# Designing a nanobody against UPF0235 protein AUJ89_03740

The target is UPF0235 protein AUJ89_03740, or possibly one domain of it, and the binder is a 120-residue nanobody.

Target sequence: MKLINIKVIANAKRNEVIEEEGRLKVRCRAPAVEGKANKAVIALLAKHLDVKKSRIKIGRGEKSAEKVIEVHF

Starting nanobody: QLQLVESGGGLVQAGGSLRLSCTASGRVQSMGWFRQGPGKEREFVARIIIFVGTLYYADSVKGRFTISRDNAKNTLYLQMNSLKSEDTAVYYCAARNYDNDDLFDDSFSWGKGTRVTVSS

Co-folded model of the target and the binder:
Amino acid sequence: MKLINIKVIANAKRNEVIEEEGRLKVRCRAPAVEGKANKAVIALLAKHLDVKKSRIKIGRGEKSAEKVIEVHF
Amino acid sequence: QLQLVESGGGLVQAGGSLRLSCTASGRVQSMGWFRQGPGKEREFVARIIIFVGTLYYADSVKGRFTISRDNAKNTLYLQMNSLKSEDTAVYYCAARNYDNDDLFDDSFSWGKGTRVTVSS
């Protein structure tokens, strides 16, 4: 299991994963409502990390723009 | 369009070593090696997830092959030790560089391959 720090920007013009020093910035078109952004974030991370969605879990910050993601390779 | 250029193949005696290289022309999320032996289907050999550095190996090569990467050169290496005749194959570099707006594209980009022949 590896931990990844991310910053989420919801309601973005496009979906985008940007590698930054020590974290990923995740821009998603999905709105920041009722888990929609979280679902989009998981899908974007799964593609970026080349793993199945089921390997990705939000460990901390489920309701926050700053999250810690657990990835089971 | 992503380009992958392999090198390092050749003829080697059983028990010998070779190092394969693959240079990518652009950004990739993962890189790896597949191989296809005479009369066989293409099979997975090894892969790296670049951002996190996680490595995967096929059981048939664990302990003998080592995958590594030079990030500055955008180059993937496969160190092959203790080579056996069954390692004879064309070795293909493969990579994924997903468009973030195309979440359903899971195809690999492929190199042309480099031939490895292990003689007894």
């Amino acid at each position: 299991m590896k931990l990844i720090n991310i910053k989420v920007i919801a309601n973005a013009k496009r979906n985008e994963v940007i590698e930054e020093e020590g974290r990923l910035k995740v821009r998603c078109r999905a709105p920041a409502v009722e888990g929609k952004a979280n679902k989009a974030v998981i899908a974007l991370l799964a593609k970026h990390l080349d793993v199945k969605k089921s390997r990705i879990k939000i460990g901390r910050g489920e309701k926050s723009a700053e999250k810690v993601i657990e990835v089971h390779f | 369009q992503l380009q992958l250029v392999e090198s390092g193949g050749g003829l080697v005696q059983a028990g010998g070593s070779l190092r394969l290289s693959c240079t990518a022309s652009g950004r990739v999320q993962s890189m790896g090696w597949f191989r296809q032996g005479p009369g066989k289907e293409r099979e997975f050999v090894a892969r790296i997830i670049i951002f996190v550095g996680t490595l995967y190996y096929a059981d048939s090569v664990k302990g003998r092959f080592t995958i590594s990467r030079d990030n500055a050169k955008n180059t993937l290496y496969l160190q092959m030790n203790s080579l056996k005749s069954e390692d004879t194959a064309v070795y293909y570099c493969a990579a994924r560089n997903y468009d973030n707006d195309d979440l359903f594209d899971d195809s690999f980009s492929w190199g042309k391959g480099t031939r490895v022949t292990v003689s007894s």

The site on the target spans helices (K47, H48, L49, R55), strands (K2, I4, E19, L24, V71) and loops (N15, D50, V51, F73). Numbering runs sequentially along each chain, without an antibody scheme, and residues below belong to the binder unless marked as the target's. Nothing here is measured: both structures and outcomes come from a prediction model.

## R27A, Y56W and D102E

The starting design has no reliable placement on the target, so its contacts are unknown. What do R27A, Y56W and D102E do?

Predicted binding is about the same. The model cannot place this mutant either, and the start remains the running best.

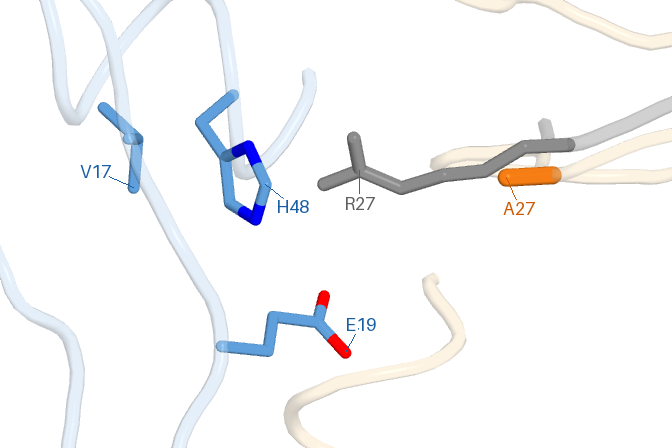
R27A with target V17, E19 and H48; old side chains are gray, new ones orange and target residues blue. Throughout, dashed lines are the polar contacts of just the one model drawn; a bond that most other predictions lack is treated as absent in the text.

## R27I, V52D and R96F

Still without known contacts, what follows when R27I and R96F replace two positive charges and V52D adds a negative one?

The mutant is predicted to bind worse and is dropped. Its placement is uncertain, so no contact explains the decline.

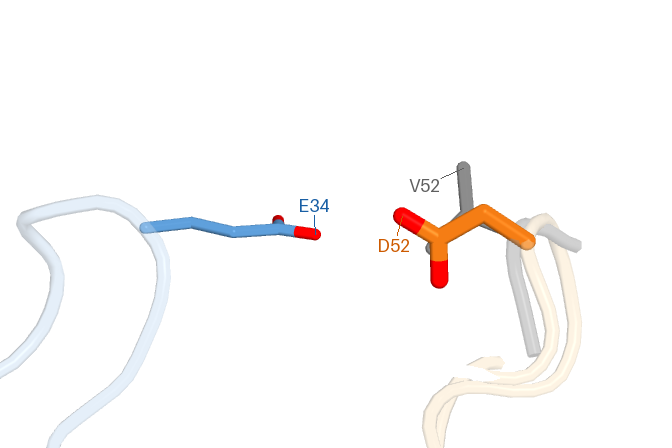
V52D with target E34, the old binder laid onto the new pose.

## Q29K, I49V and T54L

How does the start respond when Q29K adds a charge, I49V trims a side chain and T54L makes another more hydrophobic?

Predicted binding is stronger, and this mutant becomes the running best. A definite interface appears: V49 rests on target D50 and V51, and L54 on target R55 and F73. K29 lies against target D50 and hydrogen-bonds to the backbone of target K47, despite their like charges. Better nonpolar packing and the hydrogen bond may both help, but their effects cannot be separated.

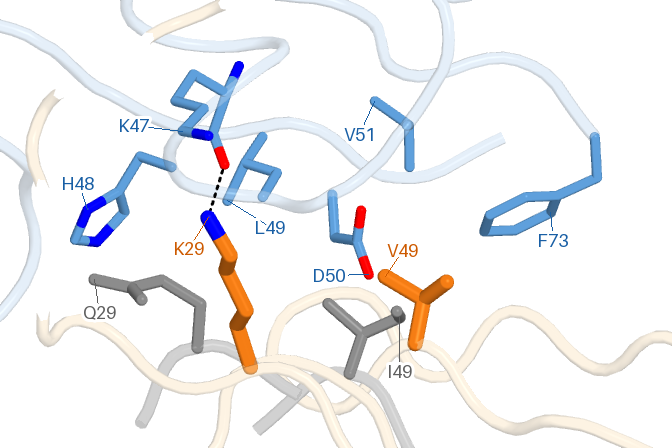
I49V and Q29K with target K47, D50 and V51.

## D102P and L103D

D102 makes a backbone hydrogen bond to target K47, and L103 leans on the same lysine. What happens with D102P and L103D?

The pair is predicted to be tolerated, with no clear gain, and is not kept. Neither new residue holds a steady contact, and D105 loses its backbone hydrogen bond to target K47. K29 no longer sits near that lysine's charge, which may offset the losses.

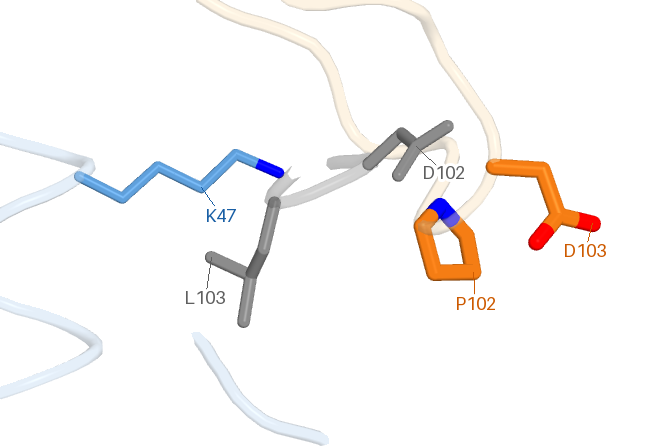
D102P and L103D with target K47.

## K29N, F51L and L103E

K29 and L103 both contact target K47. F51 lies against target I4, E19, L24 and L49, with a backbone hydrogen bond to target K2. How do K29N, F51L and L103E fare?

They are predicted to weaken binding greatly and are discarded. The model no longer settles on a placement. Leucine may cover the largely hydrophobic patch less well than phenylalanine, though the other substitutions could also matter.

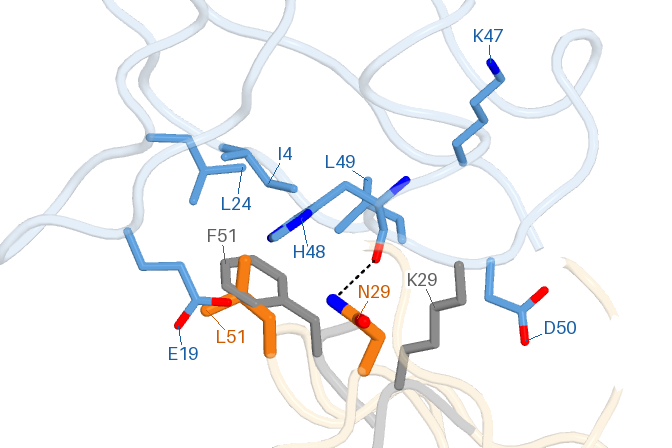
F51L and K29N with target I4, L24, K47 and L49.

## L103D, D106V and F108D

L103 rests on target K47, D106 grazes it, and F108 has no lasting target contact. What comes of L103D, D106V and F108D?

By the model, this mutant is far less likely to bind, so the running best stands. No dependable interface remains. Since L103D is tolerated alongside D102P, suspicion falls on the other two, though their sparse contacts do not explain the loss.

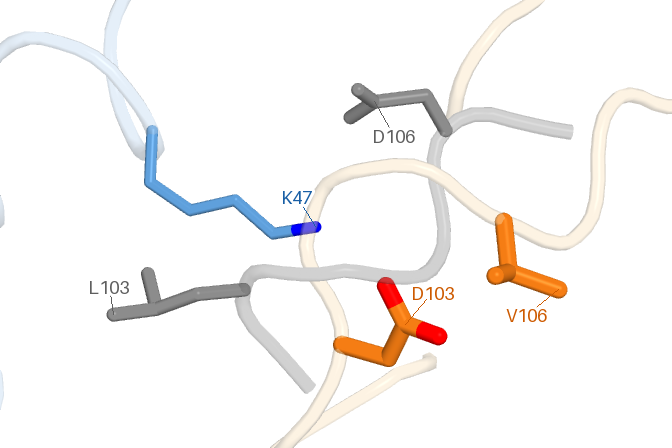
L103D and D106V with target K47, the mutant laid onto the earlier design's pose.

## V49F and R96H

V49 sits against target D50 and V51, while R96 forms a salt bridge with that aspartate. What is the effect of V49F and R96H?

Predicted binding is much weaker, and neither is kept. The binder's position becomes uncertain. Phenylalanine may be too bulky here, and histidine, shorter and mostly uncharged, is probably a poor replacement in the salt bridge.

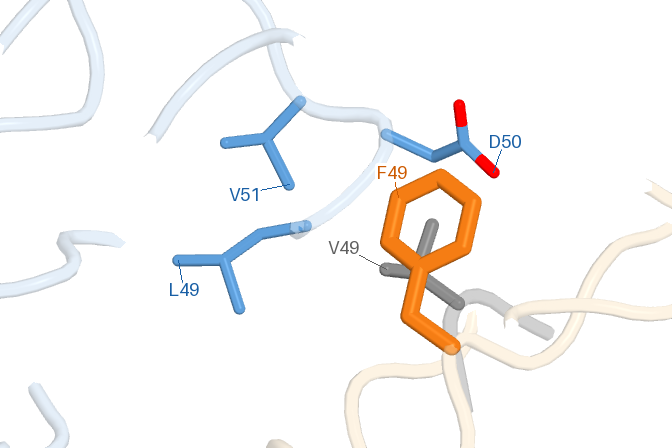
V49F with target L49, D50 and V51.

## F51I, Y56W and Y98Q

F51 covers the hydrophobic patch, Y56 hydrogen-bonds to target R55, and Y98 lies on target H48. What if these aromatics change through F51I, Y56W and Y98Q?

The combination is predicted to be very damaging and is set aside. It has no trustworthy placement. Losing two rings could reduce packing, and tryptophan lacks tyrosine's hydrogen-bonding hydroxyl.

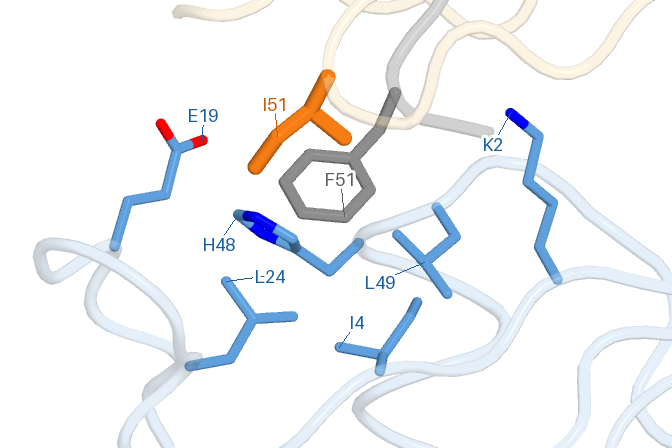
F51I with target K2, I4, L24 and L49.

## S30G, V49I and D106S

S30 hydrogen-bonds to target D50, V49 sits against that same residue, and D106 brushes target K47. Where do S30G, V49I and D106S lead?

The mutant is predicted to bind far worse, leaving the running best unchanged. The interface is again unresolved. Glycine removes a hydroxyl, and restoring the original isoleucine may crowd target D50.

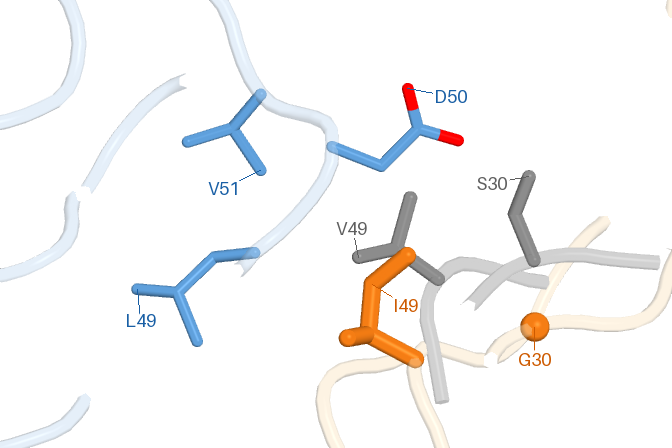
V49I and S30G with target L49, D50 and V51.

## V52M, Y56W and Y98S

V52 nestles among target K2, L49 and V71, while Y56 and Y98 meet target R55 and H48 respectively. How do V52M, Y56W and Y98S compare?

They are predicted to weaken binding sharply and are not retained. The model cannot place the mutant reliably. Methionine may be too long for valine's niche, although either tyrosine substitution could be responsible.

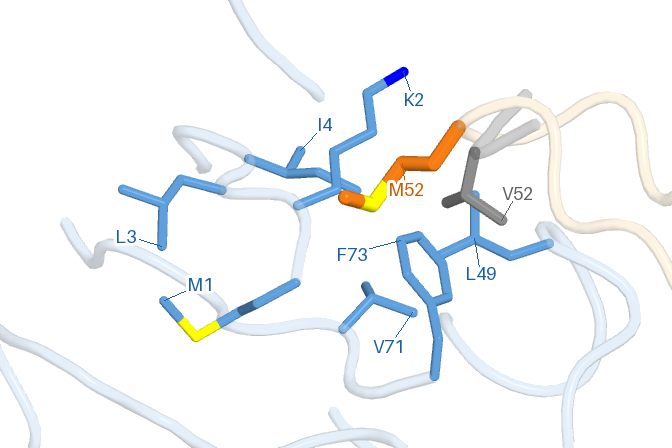
V52M with target K2, L49, V71 and F73, the mutant laid onto the earlier design's pose.

## V49R, V52N and L103N

V49 contacts target D50 and V51, V52 contacts target K2, L49 and V71, and L103 contacts target K47. What do the polar substitutions V49R, V52N and L103N bring?

Binding becomes much less likely, by the model, and the running best stays. No clear placement survives, plausibly because burying polar groups at the two valine positions is costly.

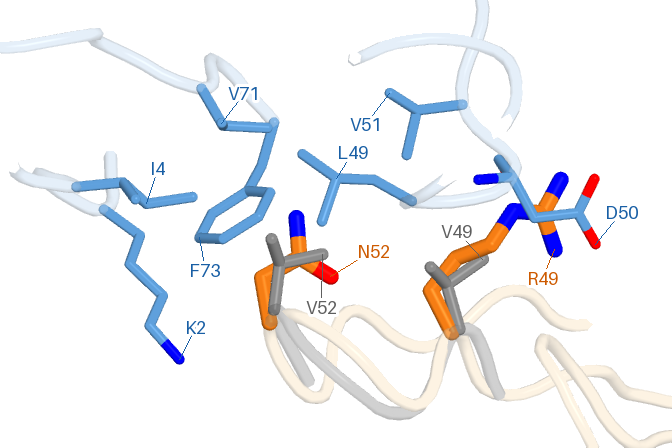
V49R and V52N with target L49, D50, V51 and V71, the mutant laid onto the earlier design's pose.

## V49A, Y98L and L103D

V49 rests on target D50 and V51, Y98 on target H48, and L103 on target K47. What results from V49A, Y98L and L103D?

This mutant is predicted to bind far better and becomes the running best. A49 only grazes target L49, D50 and V51, and L98 brushes target E19 and H48. D103 gains a backbone hydrogen bond to target K47 as D105 loses one.

Elsewhere, binder R47 now hydrogen-bonds to the backbone of target D50, R96 presses against that aspartate, and K29 meets target H48. Alanine may make room for these neighbours to close in, while an acidic residue suits the target lysine. No substitution can take the credit alone.

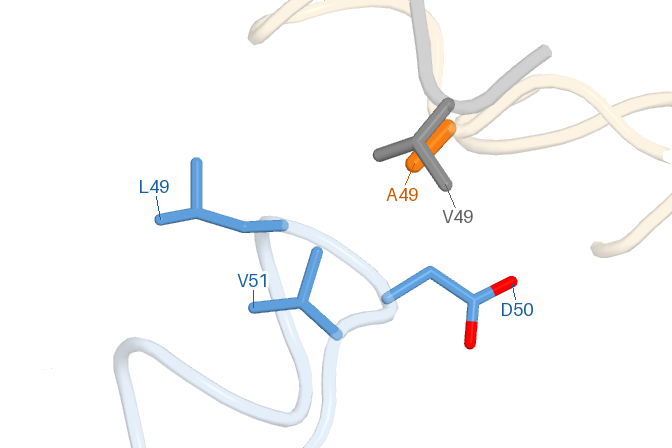
V49A with target L49, D50 and V51.

## F51I and V52M

F51 still covers its patch, and V52 now touches target F73 as well as target K2, L49 and V71. What happens when F51I and V52M keep both positions hydrophobic?

Predicted binding is far weaker, and the pair is dropped. The placement is lost even with Y56 intact, suggesting that shape matters at one or both positions, beyond hydrophobicity.

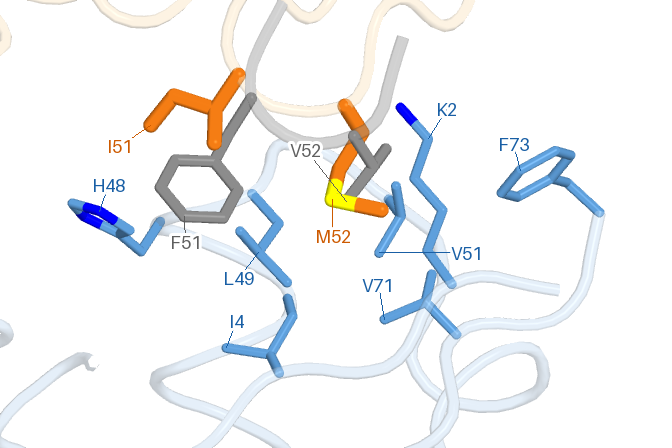
V52M and F51I with target I4, L49, V71 and F73.

## R27K, A49N and L98K

R27 and L98 lightly touch target E19, L98 also brushes target H48, and A49 skims target L49, D50 and V51. How do R27K, A49N and L98K perform?

They are predicted to be severely damaging and are not carried forward. No firm interface emerges. Asparagine may be too large or polar for position 49, and the lysines may contribute.

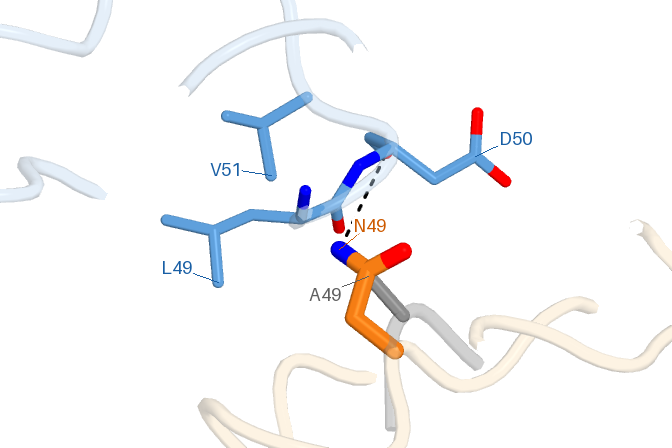
A49N with target L49, D50 and V51.

## S30T, R96Q and D102S

S30 and R96 hold target D50 by a hydrogen bond and a salt bridge, while D102 grazes target K47. What changes with S30T, R96Q and D102S?

The mutant is predicted to bind much worse, so the running best holds. T30 keeps the hydrogen bond, but Q96 and S102 make no steady contact. Binder K29 and R47 lose their hydrogen bonds to the target backbone, although A49 and Y56 gain contacts with target D50. Losing the salt bridge is a likely cause, consistent with the mutant carrying R96H.

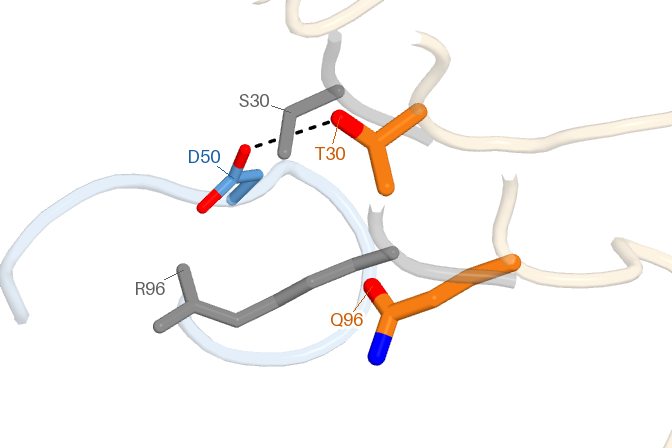
S30T and R96Q with target D50.

## I50V and D102P

I50 has no lasting target contact, and D102 only brushes target K47. What do I50V and D102P do?

They are predicted to strengthen binding, giving a new running best. V50 still makes no steady contact, while P102 lies against target K47 and D103 loses its backbone hydrogen bond there. Proline may add packing and stiffen the loop. However, D102P with L103D brings no gain in the earlier background, so I50V or the changed surroundings may matter.

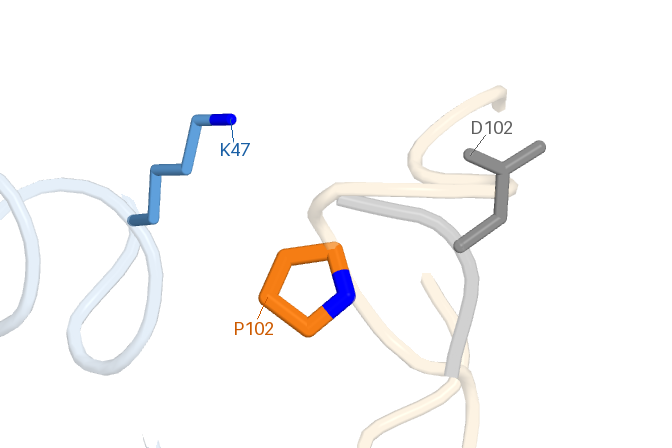
D102P with target K47, the old binder laid onto the new pose.

## The overall best design

Final sequence: QLQLVESGGGLVQAGGSLRLSCTASGRVKSMGWFRQGPGKEREFVARIAVFVGLLYYADSVKGRFTISRDNAKNTLYLQMNSLKSEDTAVYYCAARNLDNDPDFDDSFSWGKGTRVTVSS

This design carries Q29K, I49A, I50V, T54L, Y98L, D102P and L103D. It is predicted to bind far better than the start, with a confidently modelled interface.

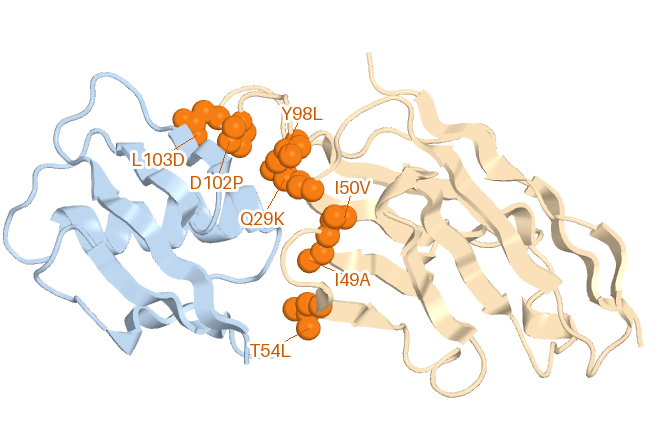
The final complex, target pale blue and binder pale orange, with side chains that differ from the start as orange spheres.

## What this target wants

The predictions favor a polar cluster around target D50: salt bridges from binder R47 and R96, and a hydrogen bond from S30. Nearby, target K47 takes a backbone hydrogen bond from K29, packing from P102 and a salt bridge from D103.

They also favor well-fitted hydrophobic side chains: aromatic F51 over target I4, L24 and L49, compact V52 against target L49, V71 and F73, and L54 against target R55 and F73. Position 49 does best small and nonpolar.

The predictions argue against bulk or polarity at 49, reshaping 51 and 52, and removing the charge at 96. Because every mutant combines substitutions, these single-position preferences remain inferences.